# Mutating a minibinder against an S100 protein

The target is a vertebrate S100 protein, from a family known for binding calcium. The site is a largely helical, hydrophobic surface bordered by polar and charged residues.

Target sequence: MATPLEKCLATIVATFHKYSGKEGDKYKLNKSEMKELLMNELPAFHGTQPDGREFQKIMNDLDHNRDQEIDFQEFLCFLGWWEHRG

Starting binder: SNYFAGMSRDLQEHMIHMIKIMAKMLARMLREHPNSPEARRFVRQFSRALLSMLRRLSVLVPGDPDGREAMRILRRILREIDNN

The predicted pose of the binder on its target:
Amino acid sequence: MATPLEKCLATIVATFHKYSGKEGDKYKLNKSEMKELLMNELPAFHGTQPDGREFQKIMNDLDHNRDQEIDFQEFLCFLGWWEHRG
Amino acid sequence: SNYFAGMSRDLQEHMIHMIKIMAKMLARMLREHPNSPEARRFVRQFSRALLSMLRRLSVLVPGDPDGREAMRILRRILREIDNN
Repeated sequence: MATPLEKCLATIVATFHKYSGKEGDKYKLNKSEMKELLMNELPAFHGTQPDGREFQKIMNDLDHNRDQEIDFQEFLCFLGWWEHRG
Repeated sequence: SNYFAGMSRDLQEHMIHMIKIMAKMLARMLREHPNSPEARRFVRQFSRALLSMLRRLSVLVPGDPDGREAMRILRRILREIDNN
């Protein structure tokens, strides 16, 4: 029997996989996949810049290795899961 | 019953891989904040949850190398916290 916390963690992973599994590296989100994830799953990001300039700043800040993709650790940092920056 | 059994094999494997990543992040947090009660509580709680999930996934996908590594990391974390 999965606890609520276990279900939340599984949902986060499943949500990431839903978009990362479409093209290329199944463990990373490319720019298009990350934008789609934000638009569909985190609608509170709507109502800002209409052409994705804020999104591009987010991608640039998170893409530490400069490959234009976001891995799962970077995604968790974006969600604030890792507030104590290690 | 196994909550993860209804997921595709690809998602089950992805879940195991992501648990490994999260286990490494928790290990780093413990190393960088060894005397923080808040960090130790956070790490203990999430390590227990990840280990519970991983045990259930390991039944479905036995022998996964990411699963073995994640299991080793999570057990080490919990031993370190329980010993001090």

The 84-residue binder lays helix 1 across target V13, F16, Y27, F72 and L76, while helix 2 meets target L5, E6 and L9. Every structure and outcome here reflects how a prediction model sees the interface, and none is a laboratory measurement. Each step mutates the baseline, the best binder so far.

## Step 1: L11Y and H14W

Q: What do L11Y and H14W do in helix 1?

A: Computed binding drops sharply. Binder L11 originally rests against target A14 and H17, and binder H14 against target F16, H17 and Y27. The mutant has no reliable placement, so crowding by the larger rings is only a guess.

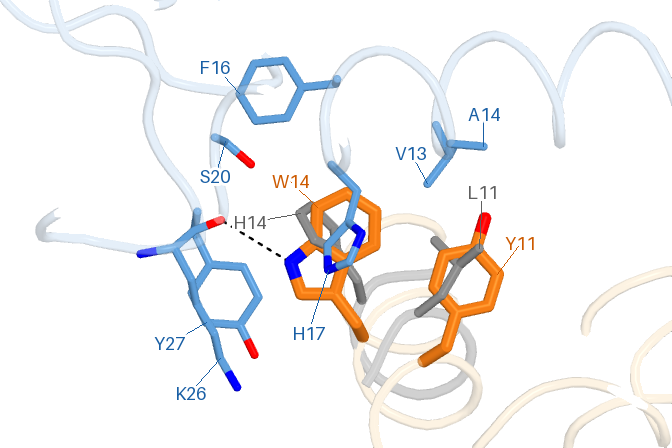
L11Y and H14W near target A14, F16, H17 and Y27, with old side chains gray, new ones orange and target residues blue. Each close-up shows one of several predicted models, with close polar atoms joined by dashes; only those that persist from model to model count as bonds in the text.

## Step 2: M15L and L50T

Q: How do M15L and L50T fare?

A: They bring a large predicted loss and an uncertain pose. In the baseline, binder M15 covers target A10 and V13, while binder L50 grazes target L9. Branched leucine or polar threonine may fit this nonpolar surface poorly.

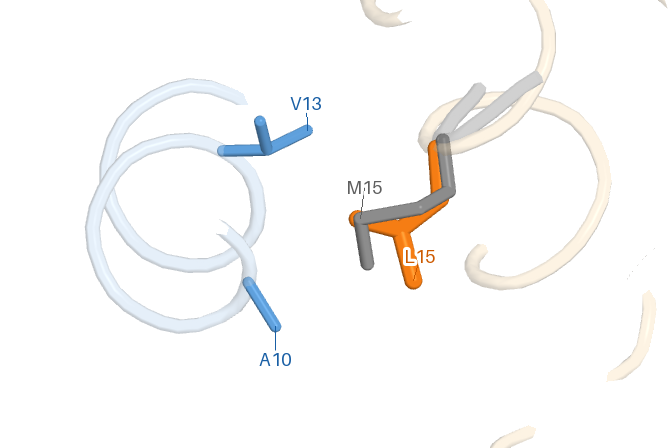
M15L beside target A10 and V13.

## Step 3: L11V, M22F and M53F

Q: What follows from L11V, M22F and M53F?

A: The design ranks lower and cannot be placed confidently. Binder M22 normally meets target F72, L76 and W81, and binder M53 meets target E6, L9 and A10. Rigid rings may fit worse than flexible methionines, though shortening binder L11 could also matter.

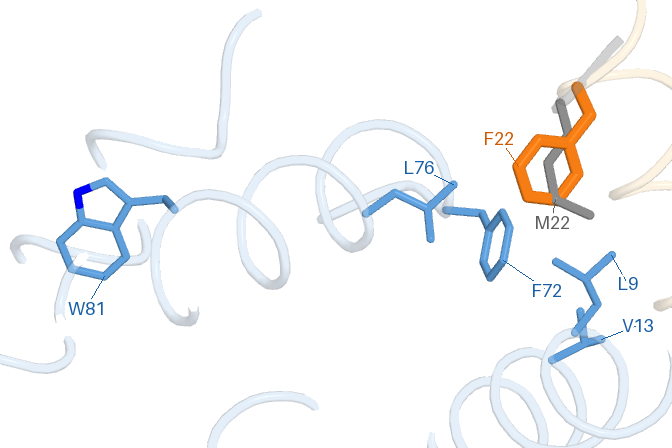
M22F among target F72, L76 and W81.

## Step 4: Y3L and D10W

Q: Where do Y3L and D10W leave the design?

A: It is far inferior by the score. Binder Y3, in a loop, lies against target A2 and K7; binder D10 hydrogen-bonds to target H17 and pairs with target K26. Tryptophan cannot supply that salt bridge, but without a dependable pose the cause stays open.

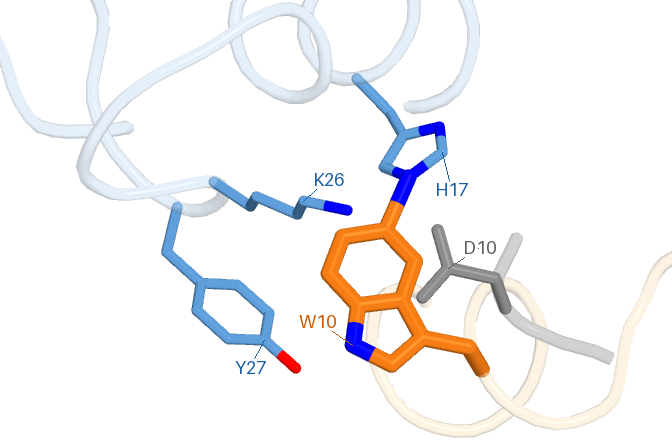
D10W near target H17, K26 and Y27.

## Step 5: R28N, M53L and R56F

Q: What about R28N, M53L and R56F?

A: They are predicted to destabilize the complex greatly, leaving its geometry unclear. Binder R28 has no lasting contact, whereas binder R56 reaches target M1's backbone and forms a salt bridge with target E6. Phenylalanine may suit that polar edge badly, or leucine may disturb the packing at binder position 53.

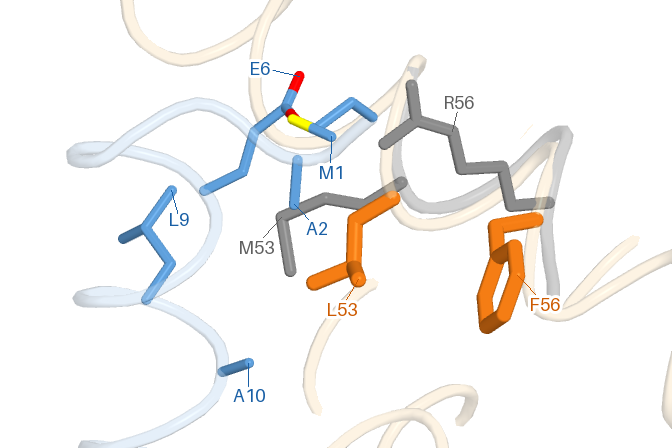
M53L and R56F near target M1, E6, L9 and A10.

## Step 6: H14F

Q: What does H14F do alone?

A: Computed binding goes up, making this the new baseline. Phenylalanine keeps histidine's contacts with target F16, H17 and Y27 and adds target V13. A nonpolar ring of moderate size plausibly suits this aromatic patch.

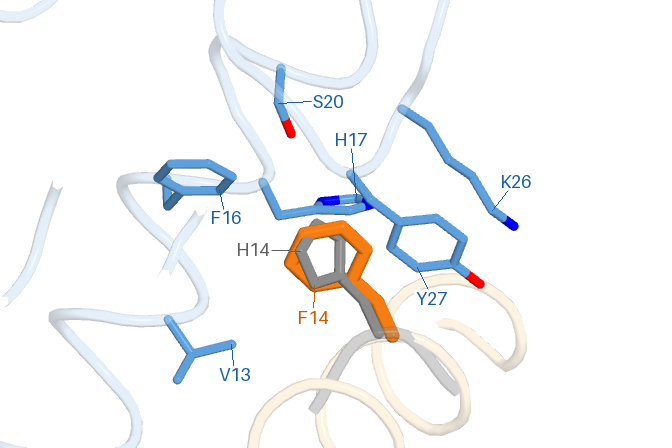
H14F among target V13, F16, H17 and Y27.

## Step 7: M18K

Q: How does M18K compare, one helical turn along?

A: It ranks lower. Methionine touches target V13, Y27 and F72; lysine keeps only V13 and F72. The likely cost is placing a charge among hydrophobic side chains, where water cannot easily reach it.

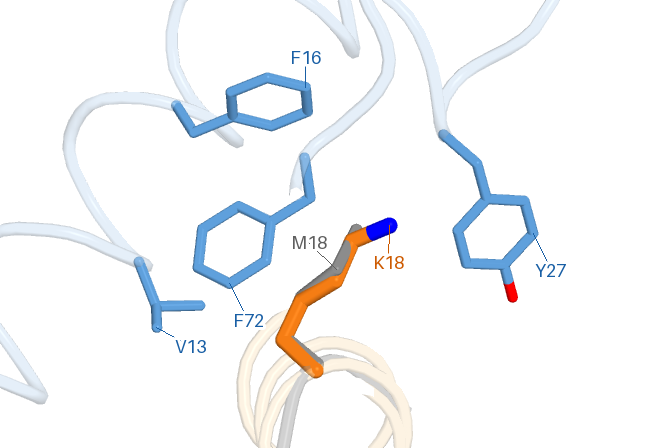
M18K beside target V13, Y27 and F72.

## Step 8: M18L and F46I

Q: What comes of M18L with F46I?

A: Computed binding holds about level, so the baseline stays. Leucine preserves methionine's contacts with target V13, Y27 and F72. On helix 2, isoleucine keeps target L5 but gives up target L9, with no evident net cost.

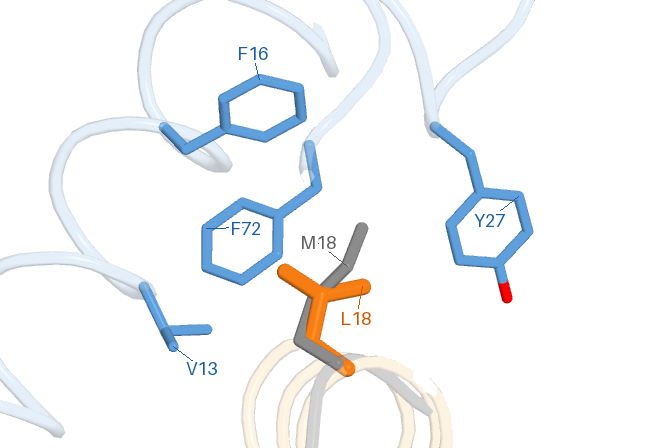
M18L beside target V13, Y27 and F72.

## Step 9: S52D

Q: What is the effect of S52D in helix 2?

A: The ranking hardly moves, and serine stays. Its hydrogen bond to target E6 gives way to an aspartate lying against that same acidic residue. Like charges should repel, so the contacts do not explain this tolerance.

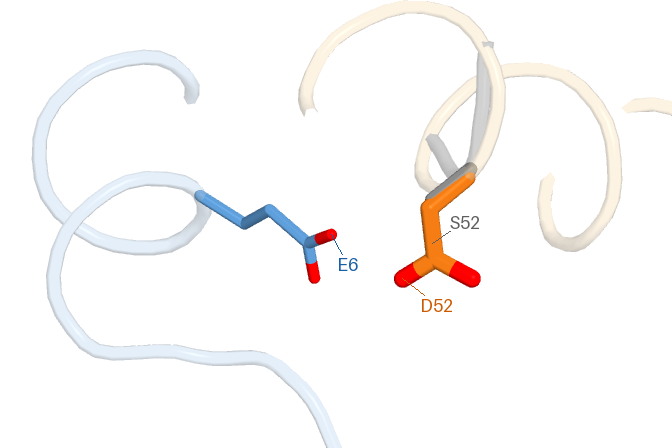
S52D next to target E6.

## Step 10: Q45E and R56Q

Q: How do Q45E and R56Q change things?

A: They give a predicted gain, and both carry forward. Binder position 45 only brushes target L5, before and after. Binder Q56 loses arginine's bonds to target M1 and E6 and merely grazes E6. These contacts leave the gain unexplained.

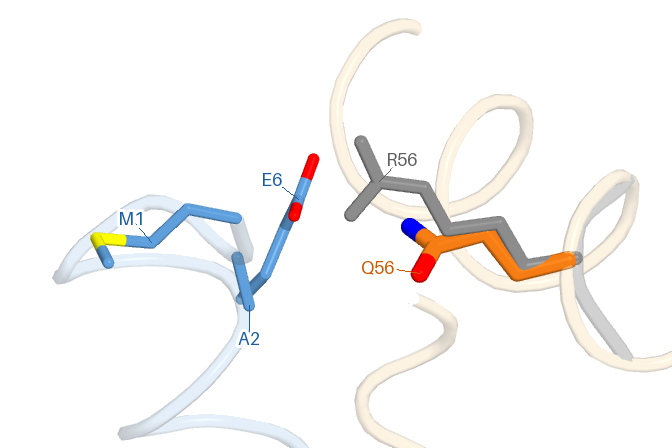
R56Q near target M1, A2 and E6.

## Step 11: H17R and A49R

Q: What happens with H17R and A49R?

A: Computed binding goes down. Binder R17 still meets target Y27, while binder R49 keeps target L5 and adds a salt bridge to target E6. That bridge may not repay the cost of confining long, charged side chains.

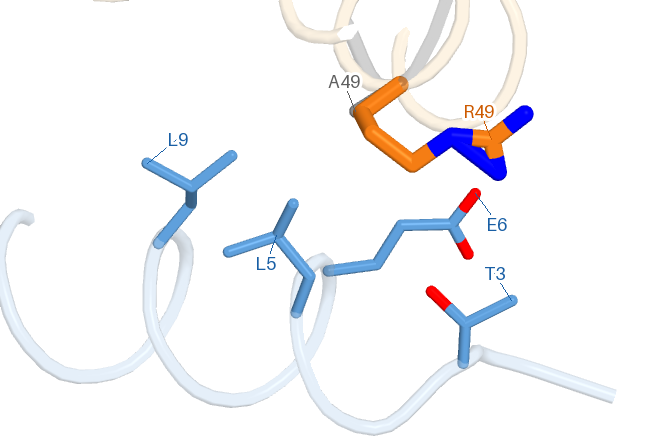
A49R near target L5 and E6.

## Step 12: M25W, L26D and M29Q

Q: How does helix 1 take M25W, L26D and M29Q?

A: The result is a predicted loss. Binder W25 keeps target Q73 but loses target L76, while binder positions 26 and 29 remain without stable contacts. Binder M22 also leaves target L76, and binder F46 leaves target L5, suggesting a wider shift in packing.

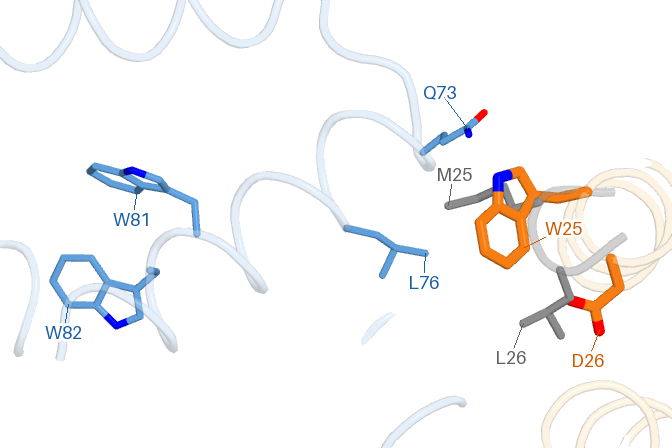
M25W and L26D with target Q73, L76, W81 and W82.

## Step 13: H17Y, M18A and F46H

Q: What do H17Y, M18A and F46H do together?

A: The design ranks higher and becomes the baseline. Binder Y17 retains target Y27, binder H46 retains target L5 and L9, and binder A18 keeps target V13 and F72 but loses Y27.

Elsewhere, binder F14 gains target F72 and binder I21 gains target Q73, while binder D10 loses its hydrogen bond to target H17. Alanine may let its neighbors settle closer, but no single mutation can take the credit.

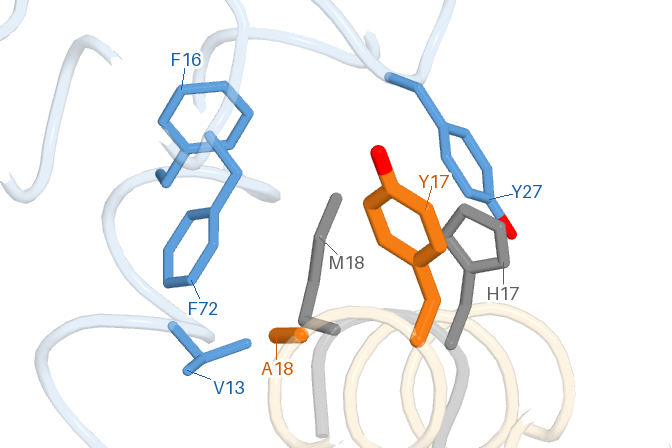
M18A and H17Y near target V13, Y27 and F72.

## Step 14: D10Q and F14M

Q: Where do D10Q and F14M rank?

A: Far lower, with no trustworthy pose. Binder D10 by now only skims target H17 and K26, whereas binder F14 nestles among target V13, F16, H17, Y27 and F72. Losing that ring seems the likelier cause, though it is not tested alone.

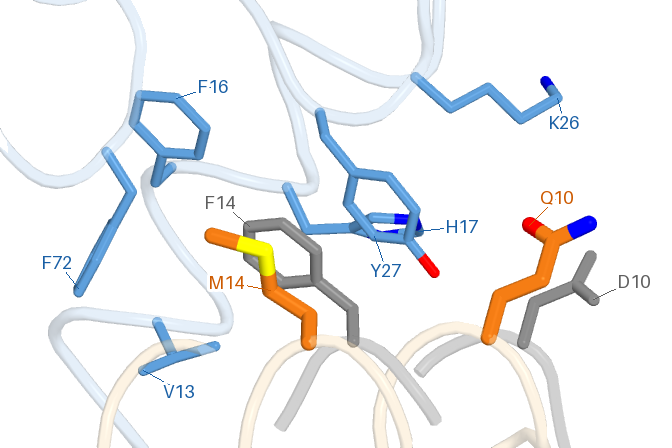
F14M and D10Q near target F16, H17, K26 and Y27.

## Step 15: M22T and L50F

Q: What results from M22T and L50F?

A: Computed binding falls steeply, and the placement becomes uncertain. In the baseline, binder M22 covers target F72 and L76, and binder L50 sits against target L9. Threonine may be too short and polar, or phenylalanine too bulky.

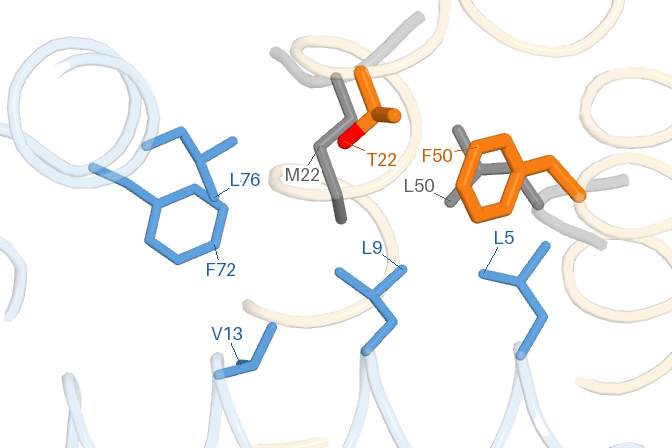
M22T and L50F near target L9, F72 and L76.

## Step 16: D64N and R76D

Q: How do D64N and R76D fare?

A: Predicted binding is essentially unchanged, and neither is kept. These binder positions, in a loop and helix 3 respectively, make no persistent target contact before or after.

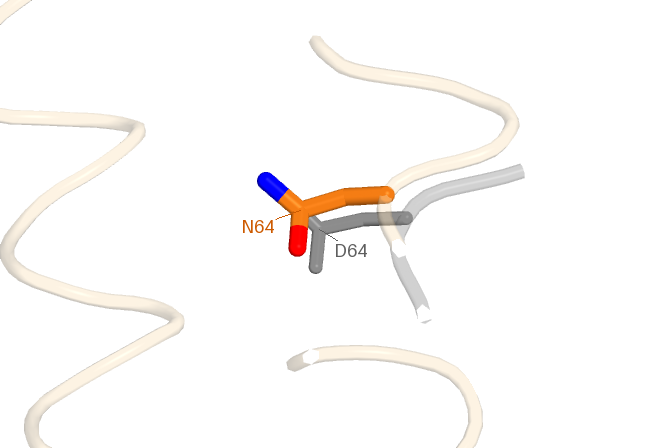
D64N, with no target residue close enough to draw.

## The resulting binder

The best design comes from step 13 and ranks far above the start, with a confidently predicted interface. It carries H14F, H17Y, M18A, Q45E, F46H and R56Q.

Final sequence: SNYFAGMSRDLQEFMIYAIKIMAKMLARMLREHPNSPEARRFVREHSRALLSMLRQLSVLVPGDPDGREAMRILRRILREIDNN

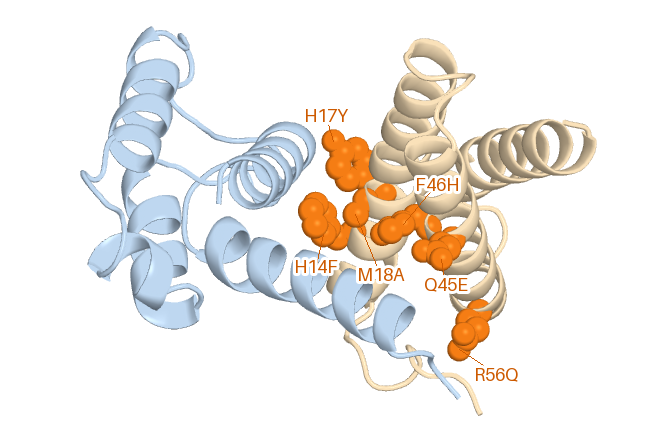
The final complex, with the target pale blue, the binder pale orange and side chains that differ from the start as orange spheres.

## What this target wants

The predictions favor a hydrophobic helix 1 face over target V13, F16, Y27, F72 and L76. Phenylalanine at binder position 14 has the clearest support. Binder position 18 accepts nonpolar residues, with alanine alongside binder Y17 in the best combination. Binder L11, M15, I21, M22 and M25 complete this face, and binder Y3 adds packing from a loop.

On helix 2, binder H46, A49, L50 and M53 cover target L5, L9 and A10. Binder S52 hydrogen-bonds to target E6, but neither that bond nor a salt bridge to E6 appears necessary.

The predictions disfavor lysine at binder position 18. They also caution against tryptophan or methionine at position 14 and against replacing the methionines at 15, 22, 25 and 53, although that evidence comes only from combined mutations.